Substitutions in a nanobody modelled against a single-stranded DNA-binding protein from Pricia

Target sequence: MNAIKNRVQLIGNLGQDPEIVTLESGSKLARFSLATSDYYKNVKGEKVEDTQWHNIVAWGKTAEIVESYLTKGKQVAVEGKLIHRSYENTEGEKKYTTEIRCNELLMLGK

Starting nanobody sequence: EVQLVESGGGLVQAGGSLRLSCVASGITLSLRSMAWYRQPPGNERDWVATILRDLLLYADSVKGRFTVSRDNAKNTLYLQMNSLEPEDTATYYCWDSRDAIWGQGTLVTVSS

Co-folded model of the target and the binder:
Amino acid sequence: MNAIKNRVQLIGNLGQDPEIVTLESGSKLARFSLATSDYYKNVKGEKVEDTQWHNIVAWGKTAEIVESYLTKGKQVAVEGKLIHRSYENTEGEKKYTTEIRCNELLMLGK
Amino acid sequence: EVQLVESGGGLVQAGGSLRLSCVASGITLSLRSMAWYRQPPGNERDWVATILRDLLLYADSVKGRFTVSRDNAKNTLYLQMNSLEPEDTATYYCWDSRDAIWGQGTLVTVSS
């Protein structure tokens, strides 16, 4: 099944309120950052927190869920796929970004 | 057309048990991440439990008492609720976030 070839599962917390954009077509786009934290002990036995930030993009019905339910700090589970993109900024420099196109969103916690 | 139908609610004494069912149609439940939520009378909807493929997650208030599971052959999600407390009184909903679909809910009333 092709869905398994590019599949990401994350559980984390929103870093800020989502950005919601309504396109001229009427379609909705939502963007938010999701923090995932992991903990390990370094060689000195000290507990260290490793936090990774993920760019989440949602369209359509999923974007409507984001708009309706998600705010800063909300814990969510996201399933989606990795999208590696490039674009050229206003200075002509080629830039690279990694996003997760969200296919499923589950609100956790309160 | 995607539909979720909850059942199994009712009146139960504190300390008792109930098993809720959520029968899905229009989707293949084994391919989805699903969740149970509850809405106590006069309050906001709270998350209860989630099944993410093989990962089971529970709200702190229900850990050790509730178990989420599924029967893929029956396309049904279950919530086994044990050691029920009056604070568990709520309408319980299953949720499919991909299609933004709630079921109609099933009322659980736990009496003292």

The site on this single-stranded DNA-binding protein centres on a strand carrying Glu104, Leu106 and Met107, with Arg7, Gln9 and the helix residue Ile65 nearby. The binder's three CDR loops meet this surface, while its framework Tyr37 hydrogen-bonds to the backbone of target Met107 and its Trp47 lies against target Leu108 and Gly109. Numbering is sequential along each chain and follows no antibody scheme.

All structures and outcomes here come from computed predictions of the interface, with no affinity measured. Each round is compared with the baseline, the best design up to that point.

Round 1 makes L31M in CDR1, where binder Leu31 only grazes target Glu104. The predicted effect is neutral, and the baseline stands. The methionine finds no lasting contact, so one peripheral hydrophobic side chain seems as good as the other.

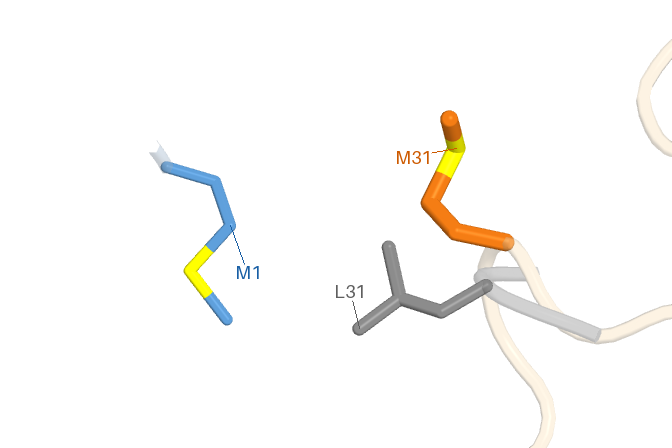
L31M near target Met1, with the old side chain in gray, the new one in orange and the target in blue. Here and below, any dashes link polar atoms that lie close in one sampled model; the discussion ignores those that don't recur across predictions.

Round 2 combines L55R in CDR2 with W95I and S97A in CDR3. Binder Leu55 brushes target Ile11, Trp95 rests on target Ile65 and Met107, and Ser97 sits against target Leu106. The predicted effect is strongly negative, and the variant cannot be placed reliably on the target. Removing a broad aromatic ring from a hydrophobic patch is a plausible cause, but the three substitutions are not separated here.

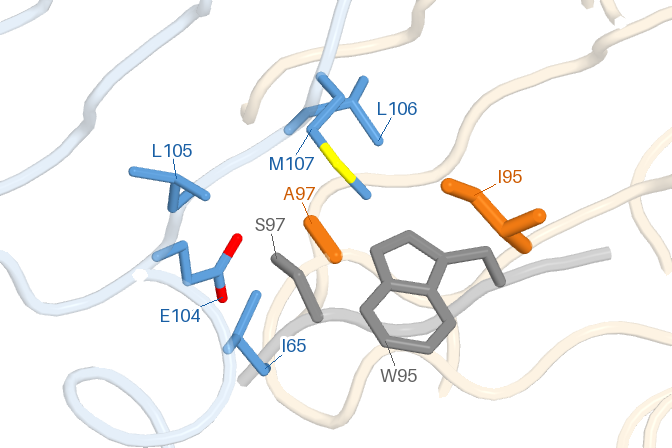
S97A and W95I with target Ile65 and Glu104 through Met107.

Round 3 tries S97L alone, replacing the binder serine that lies against target Leu106. The predicted effect is negative, with no dependable binding pose. Although leucine suits a hydrophobic neighbour chemically, there may be too little room for it.

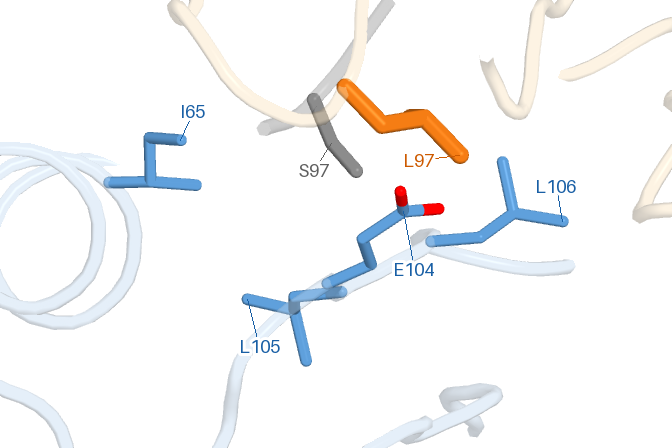
S97L with target Ile65, Glu104, Leu105 and Leu106.

Round 4 makes S97D at the same contact with target Leu106. Here the predicted effect is strongly negative, and again no convincing complex forms in the model. Aspartate adds bulk and would put a negative charge beside a leucine and near target Glu104, both probably costly.

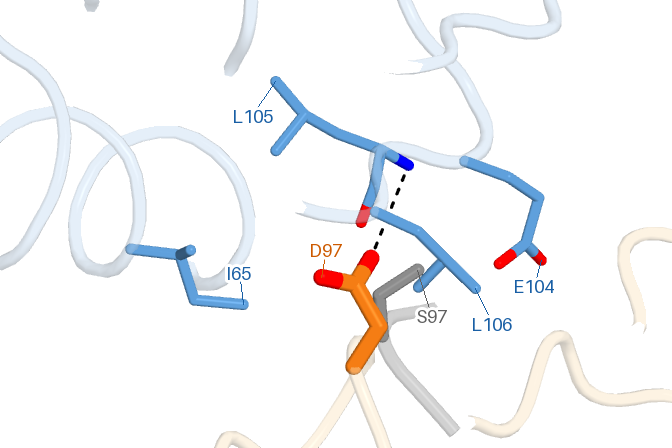
S97D with target Ile65, Glu104, Leu105 and Leu106.

Round 5 introduces L52F in CDR2, where the leucine touches target Gln9 and Leu106. The predicted effect is positive, and Phe52 enters the baseline. The ring keeps the Leu106 contact and reaches target Ala77, Val78 and Glu79, while binder Arg53 now meets target Glu79 and binder Leu57 meets target Ile11. The larger, flat side chain probably covers this face of the sheet more completely.

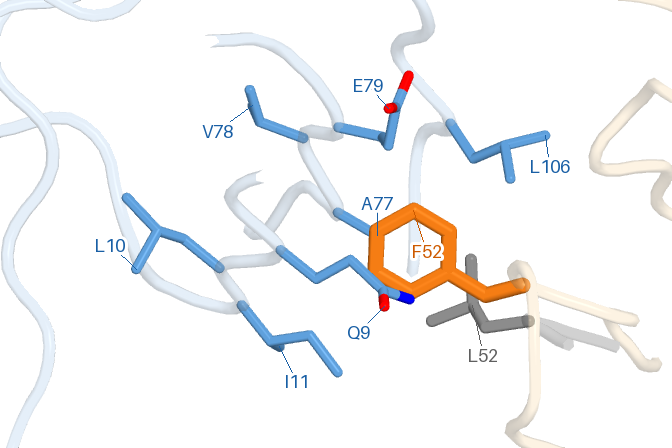
L52F with target Gln9 through Ile11, Ala77 through Glu79, and Leu106.

Round 6 tests S33T in CDR1. In this baseline, binder Ser33 hydrogen-bonds to target Glu104 through both side chain and backbone. The substitution has a negative predicted effect. Threonine retains a hydrogen bond to Glu104 and touches target Leu106, but the backbone bond goes, as do the salt bridge from binder Arg53 and the contact from binder Arg98 to that glutamate. Branching so close to the main chain may disturb the local geometry.

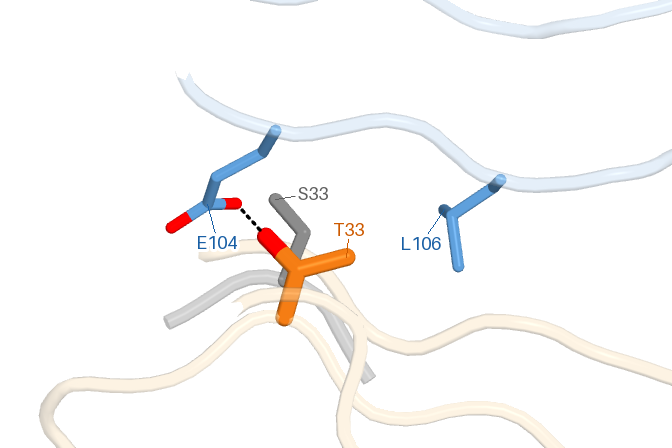
S33T with target Glu104 and Leu106.

Round 7 makes L57N in CDR2, where the leucine leans on target Ile11. The predicted effect is sharply negative, leaving no trustworthy pose. A polar amide is presumably a poor stand-in for leucine at this hydrophobic contact.

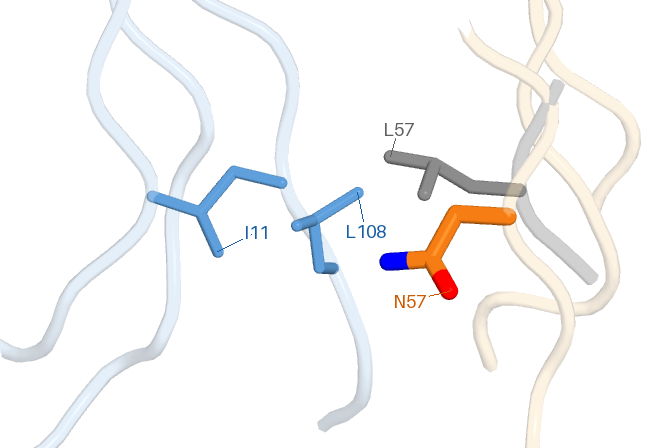
L57N with target Ile11 and Leu108.

Round 8 changes CDR1 with L31R, S33R and M34I. Binder Leu31 and Met34 lightly touch target Glu104 and Leu106, respectively, and Ser33 hydrogen-bonds to Glu104. Together they have a negative predicted effect. Arg33 forms salt bridges with target Glu79 and Glu104, while Arg31 and Ile34 make no stable contact. The serine's hydrogen bonds, binder Arg53's salt bridge and binder Trp47's contact with target Gly109 disappear. The new charge pairs may not repay these losses, though no single substitution can be blamed.

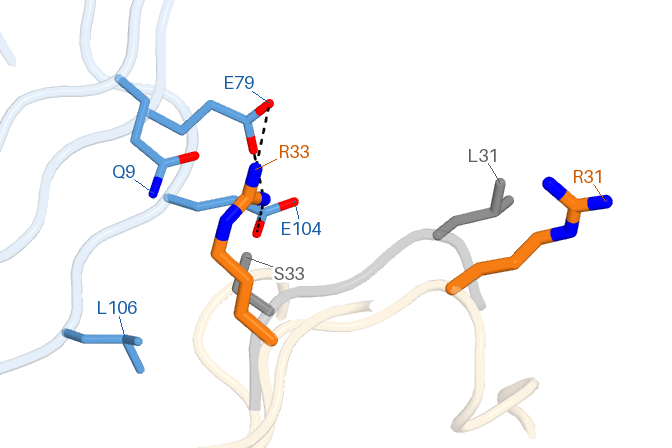
S33R and L31R with target Gln9, Glu79, Glu104 and Leu106.

Round 9 tries R53N in CDR2. The arginine touches target Gln9 and Glu79 and pairs with Glu104, but it also lies near the positive charge of target Arg7. The predicted effect is positive, so Asn53 is carried forward. It hydrogen-bonds to Gln9, and binder Trp95 trades its contact with target Met107 for one with Leu106 and a hydrogen bond to the Leu105 backbone. Binder Ser97 gains contact with Glu104, while Phe52 loses Glu79 and Leu57 eases off Ile11. Relief of repulsion and a reseated CDR3 may together outweigh the lost salt bridge.

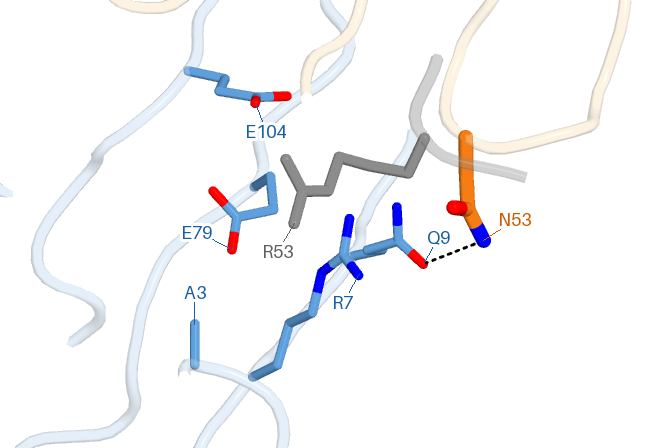
R53N with target Ala3, Arg7, Gln9, Glu79 and Glu104.

Round 10 makes L57Y, with the binder leucine now only skimming target Ile11 and Leu108. The predicted effect is strongly negative. Tyrosine presses on Leu108 and new contacts arise with target Tyr69 and Met107, but binder Ser33 loses its hydrogen bonds to target Glu104 and binder Tyr37 loses its bond to the Met107 backbone. The bulky ring appears to shift the whole binder. Taken with the asparagine result, this suggests that both size and hydrophobicity matter at position 57.

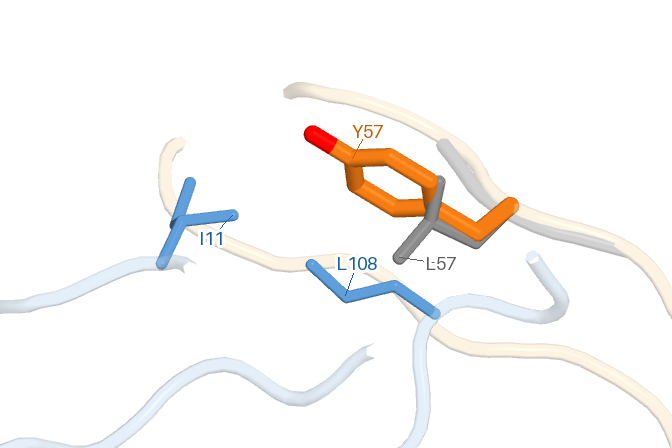
L57Y with target Ile11 and Leu108, the old binder overlaid on the new pose.

Round 11 combines T50I, F52Q and S97N. Binder Thr50 and Ser97 both touch target Leu106, with Ser97 also meeting Glu104 and bonding backbone to backbone with Leu105. Binder Phe52 covers target Gln9, Ile11, Ala77, Val78 and Leu106. A large negative effect is predicted. Ile50 reaches target Leu108, Gln52 hydrogen-bonds to Gln9 and the backbones of Ala77 and Glu104, and Asn97 bonds to the Leu105 backbone. However, the hydrogen bonds from binder Asn53 and Trp95 are lost. Giving up the aromatic ring or crowding position 97 could each outweigh the new polar contacts.

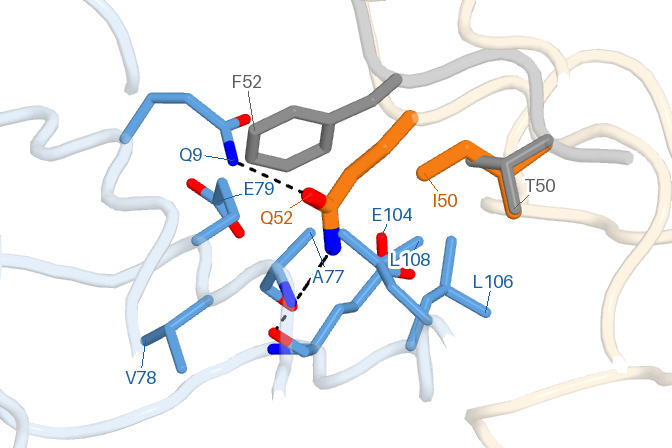
F52Q and T50I with target Gln9, Ala77 through Glu79, Glu104, Leu106 and Leu108.

Round 12 tests S97A alone, replacing the serine that touches target Glu104 and Leu106 and shares a backbone hydrogen bond with Leu105. The predicted effect is positive, and Ala97 joins the baseline. Alanine keeps the Glu104 and Leu106 contacts without the backbone bond, so the contacts alone do not explain the gain. A small nonpolar group may suit a tight space, consistent with the leucine and aspartate results. This also suggests that round 2 suffered from its other substitutions, although the baseline has since changed.

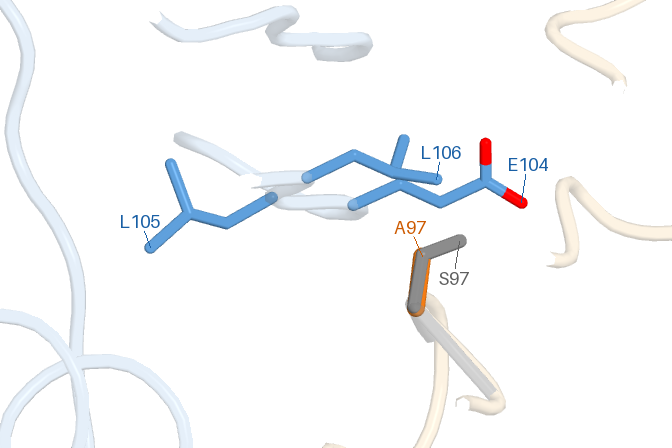
S97A with target Glu104, Leu105 and Leu106.

Round 13 brings together L31P and A35S in CDR1 and R98Q in CDR3. Binder Leu31 and Ala35 sit at the fringes of target Glu104 and Leu106, while Arg98 now forms salt bridges with target Glu79 and Glu104. The predicted effect is negative. Gln98 merely brushes target Asn103 and Glu104, Pro31 holds no contact, and Ser35 stays marginal. Binder Phe52 gains target Glu79 and Ala100 gains target Ile65. The lost charge pairing is the most visible cost, though proline could also alter the loop.

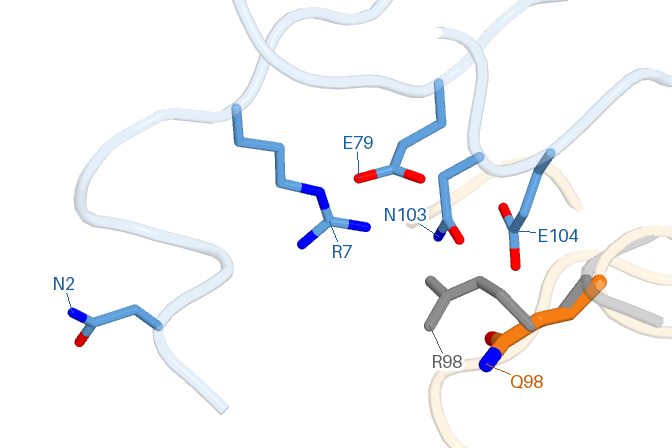
R98Q with target Asn2, Arg7, Glu79, Asn103 and Glu104.

Round 14 makes S33N, where the binder serine hydrogen-bonds to target Glu104 and touches Leu106. The predicted effect is negligible, so the baseline keeps serine. Asparagine preserves those interactions, backbone bond included, and adds a hydrogen bond to target Glu79, while binder Thr50 moves from Leu106 to Leu108. The extra bond may only just repay the cost of burying a larger polar group.

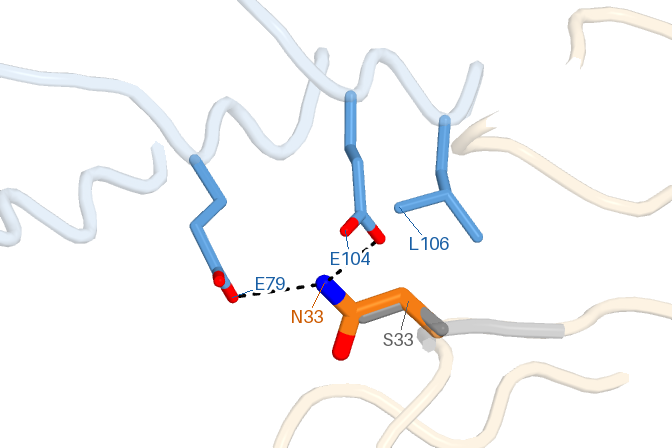
S33N with target Glu79, Glu104 and Leu106.

Round 15 combines L31G, N53R and A100G. Binder Leu31 grazes target Glu104, Asn53 hydrogen-bonds to target Gln9, and Ala100 in CDR3 touches target Lys61. The predicted effect is about neutral, and the baseline holds. Arg53 pairs with target Glu79 and Glu104 but again approaches Arg7, and both glycines make only faint contact. Binder Trp95 regains target Met107 and binder Trp102 hydrogen-bonds to target Tyr69, while Ser33 leaves Leu106. Gains and losses may cancel, and arginine at 53 seems tolerable in this setting.

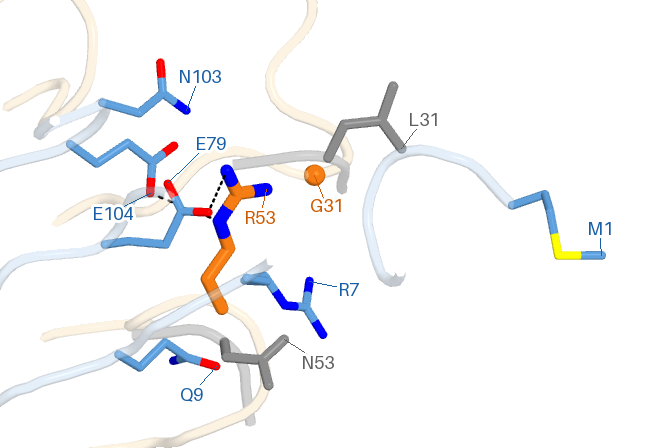
N53R and L31G with target Met1, Arg7, Gln9, Glu79, Asn103 and Glu104.

Round 16 tries S33R by itself, replacing the serine held against target Glu104 and Leu106. The predicted effect is heavily negative, with no reliable placement of the binder. Despite the nearby glutamates, arginine is probably too long for a position that accepts serine or asparagine.

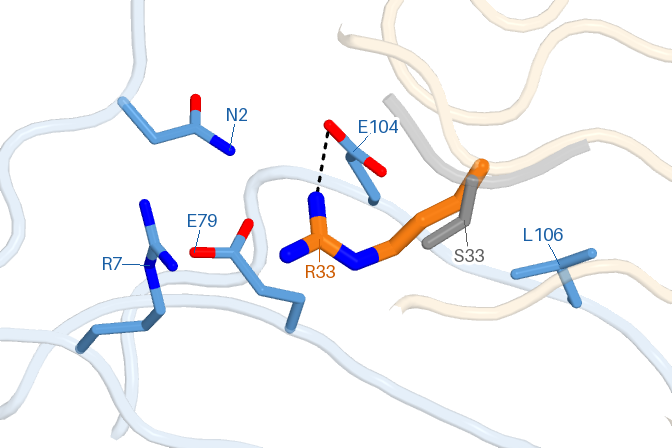
S33R with target Asn2, Arg7, Glu79, Glu104 and Leu106.

Round 17 combines S33N with D99N and A100V in CDR3. Binder Ser33 bonds to target Glu104 and touches Leu106, Asp99 barely reaches target Lys61, and Ala100 rests on that lysine. The predicted effect is positive, and all three enter the baseline. Asn33 hydrogen-bonds to target Glu79 and Glu104, Asn99 remains peripheral, and Val100 spans Lys61 and Ile65. Binder Arg32 gains a salt bridge to Glu79, though near target Arg7, and Thr50 reaches target Leu108, while Asn53 loses its hydrogen bond. Because S33N alone is neutral, the gain probably involves the CDR3 substitutions, perhaps through fuller packing on the helix, but neither is tested singly.

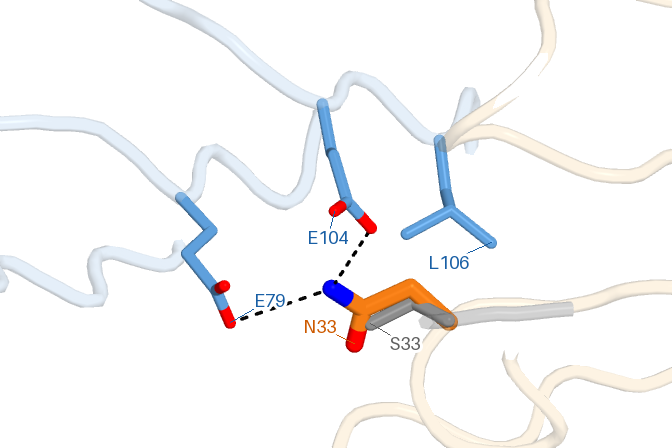
S33N with target Glu79, Glu104 and Leu106.

This design is the best overall, carrying S33N, L52F, R53N, S97A, D99N and A100V. It is predicted to be far better than the start, with a confidently modelled interface.

Final nanobody sequence: EVQLVESGGGLVQAGGSLRLSCVASGITLSLRNMAWYRQPPGNERDWVATIFNDLLLYADSVKGRFTVSRDNAKNTLYLQMNSLEPEDTATYYCWDARNVIWGQGTLVTVSS

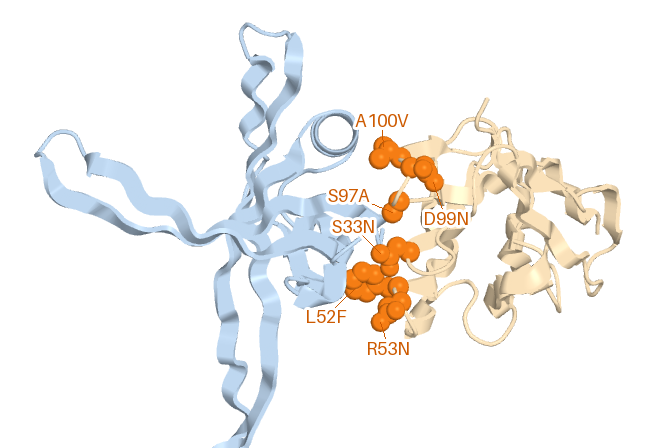
The final complex, with the target in pale blue, the binder in pale orange and the side chains that differ from the start as orange spheres.

The predictions favor a binder that surrounds target Leu106 with close-fitting side chains: phenylalanine at 52, extending over target Ile11, Ala77 and Val78, alanine at 97, and leucine at 57 beside target Leu108. The best model also has binder Trp95 and Val100 against the target helix, and framework Tyr37, Trp47 and Trp102 around target Met107 and Leu108, though their separate contributions are untested. Target Glu79 and Glu104 appear to want a compact hydrogen-bonding residue at 33, serine or asparagine, with Arg98 alongside. Neutral asparagine at 53 suits the area near target Arg7 and Gln9.

The predictions disfavor bulk or charge at 97, threonine or arginine at 33, and asparagine or tyrosine at 57. Across these models, extra salt bridges and hydrogen bonds offer little when they displace interactions already in place.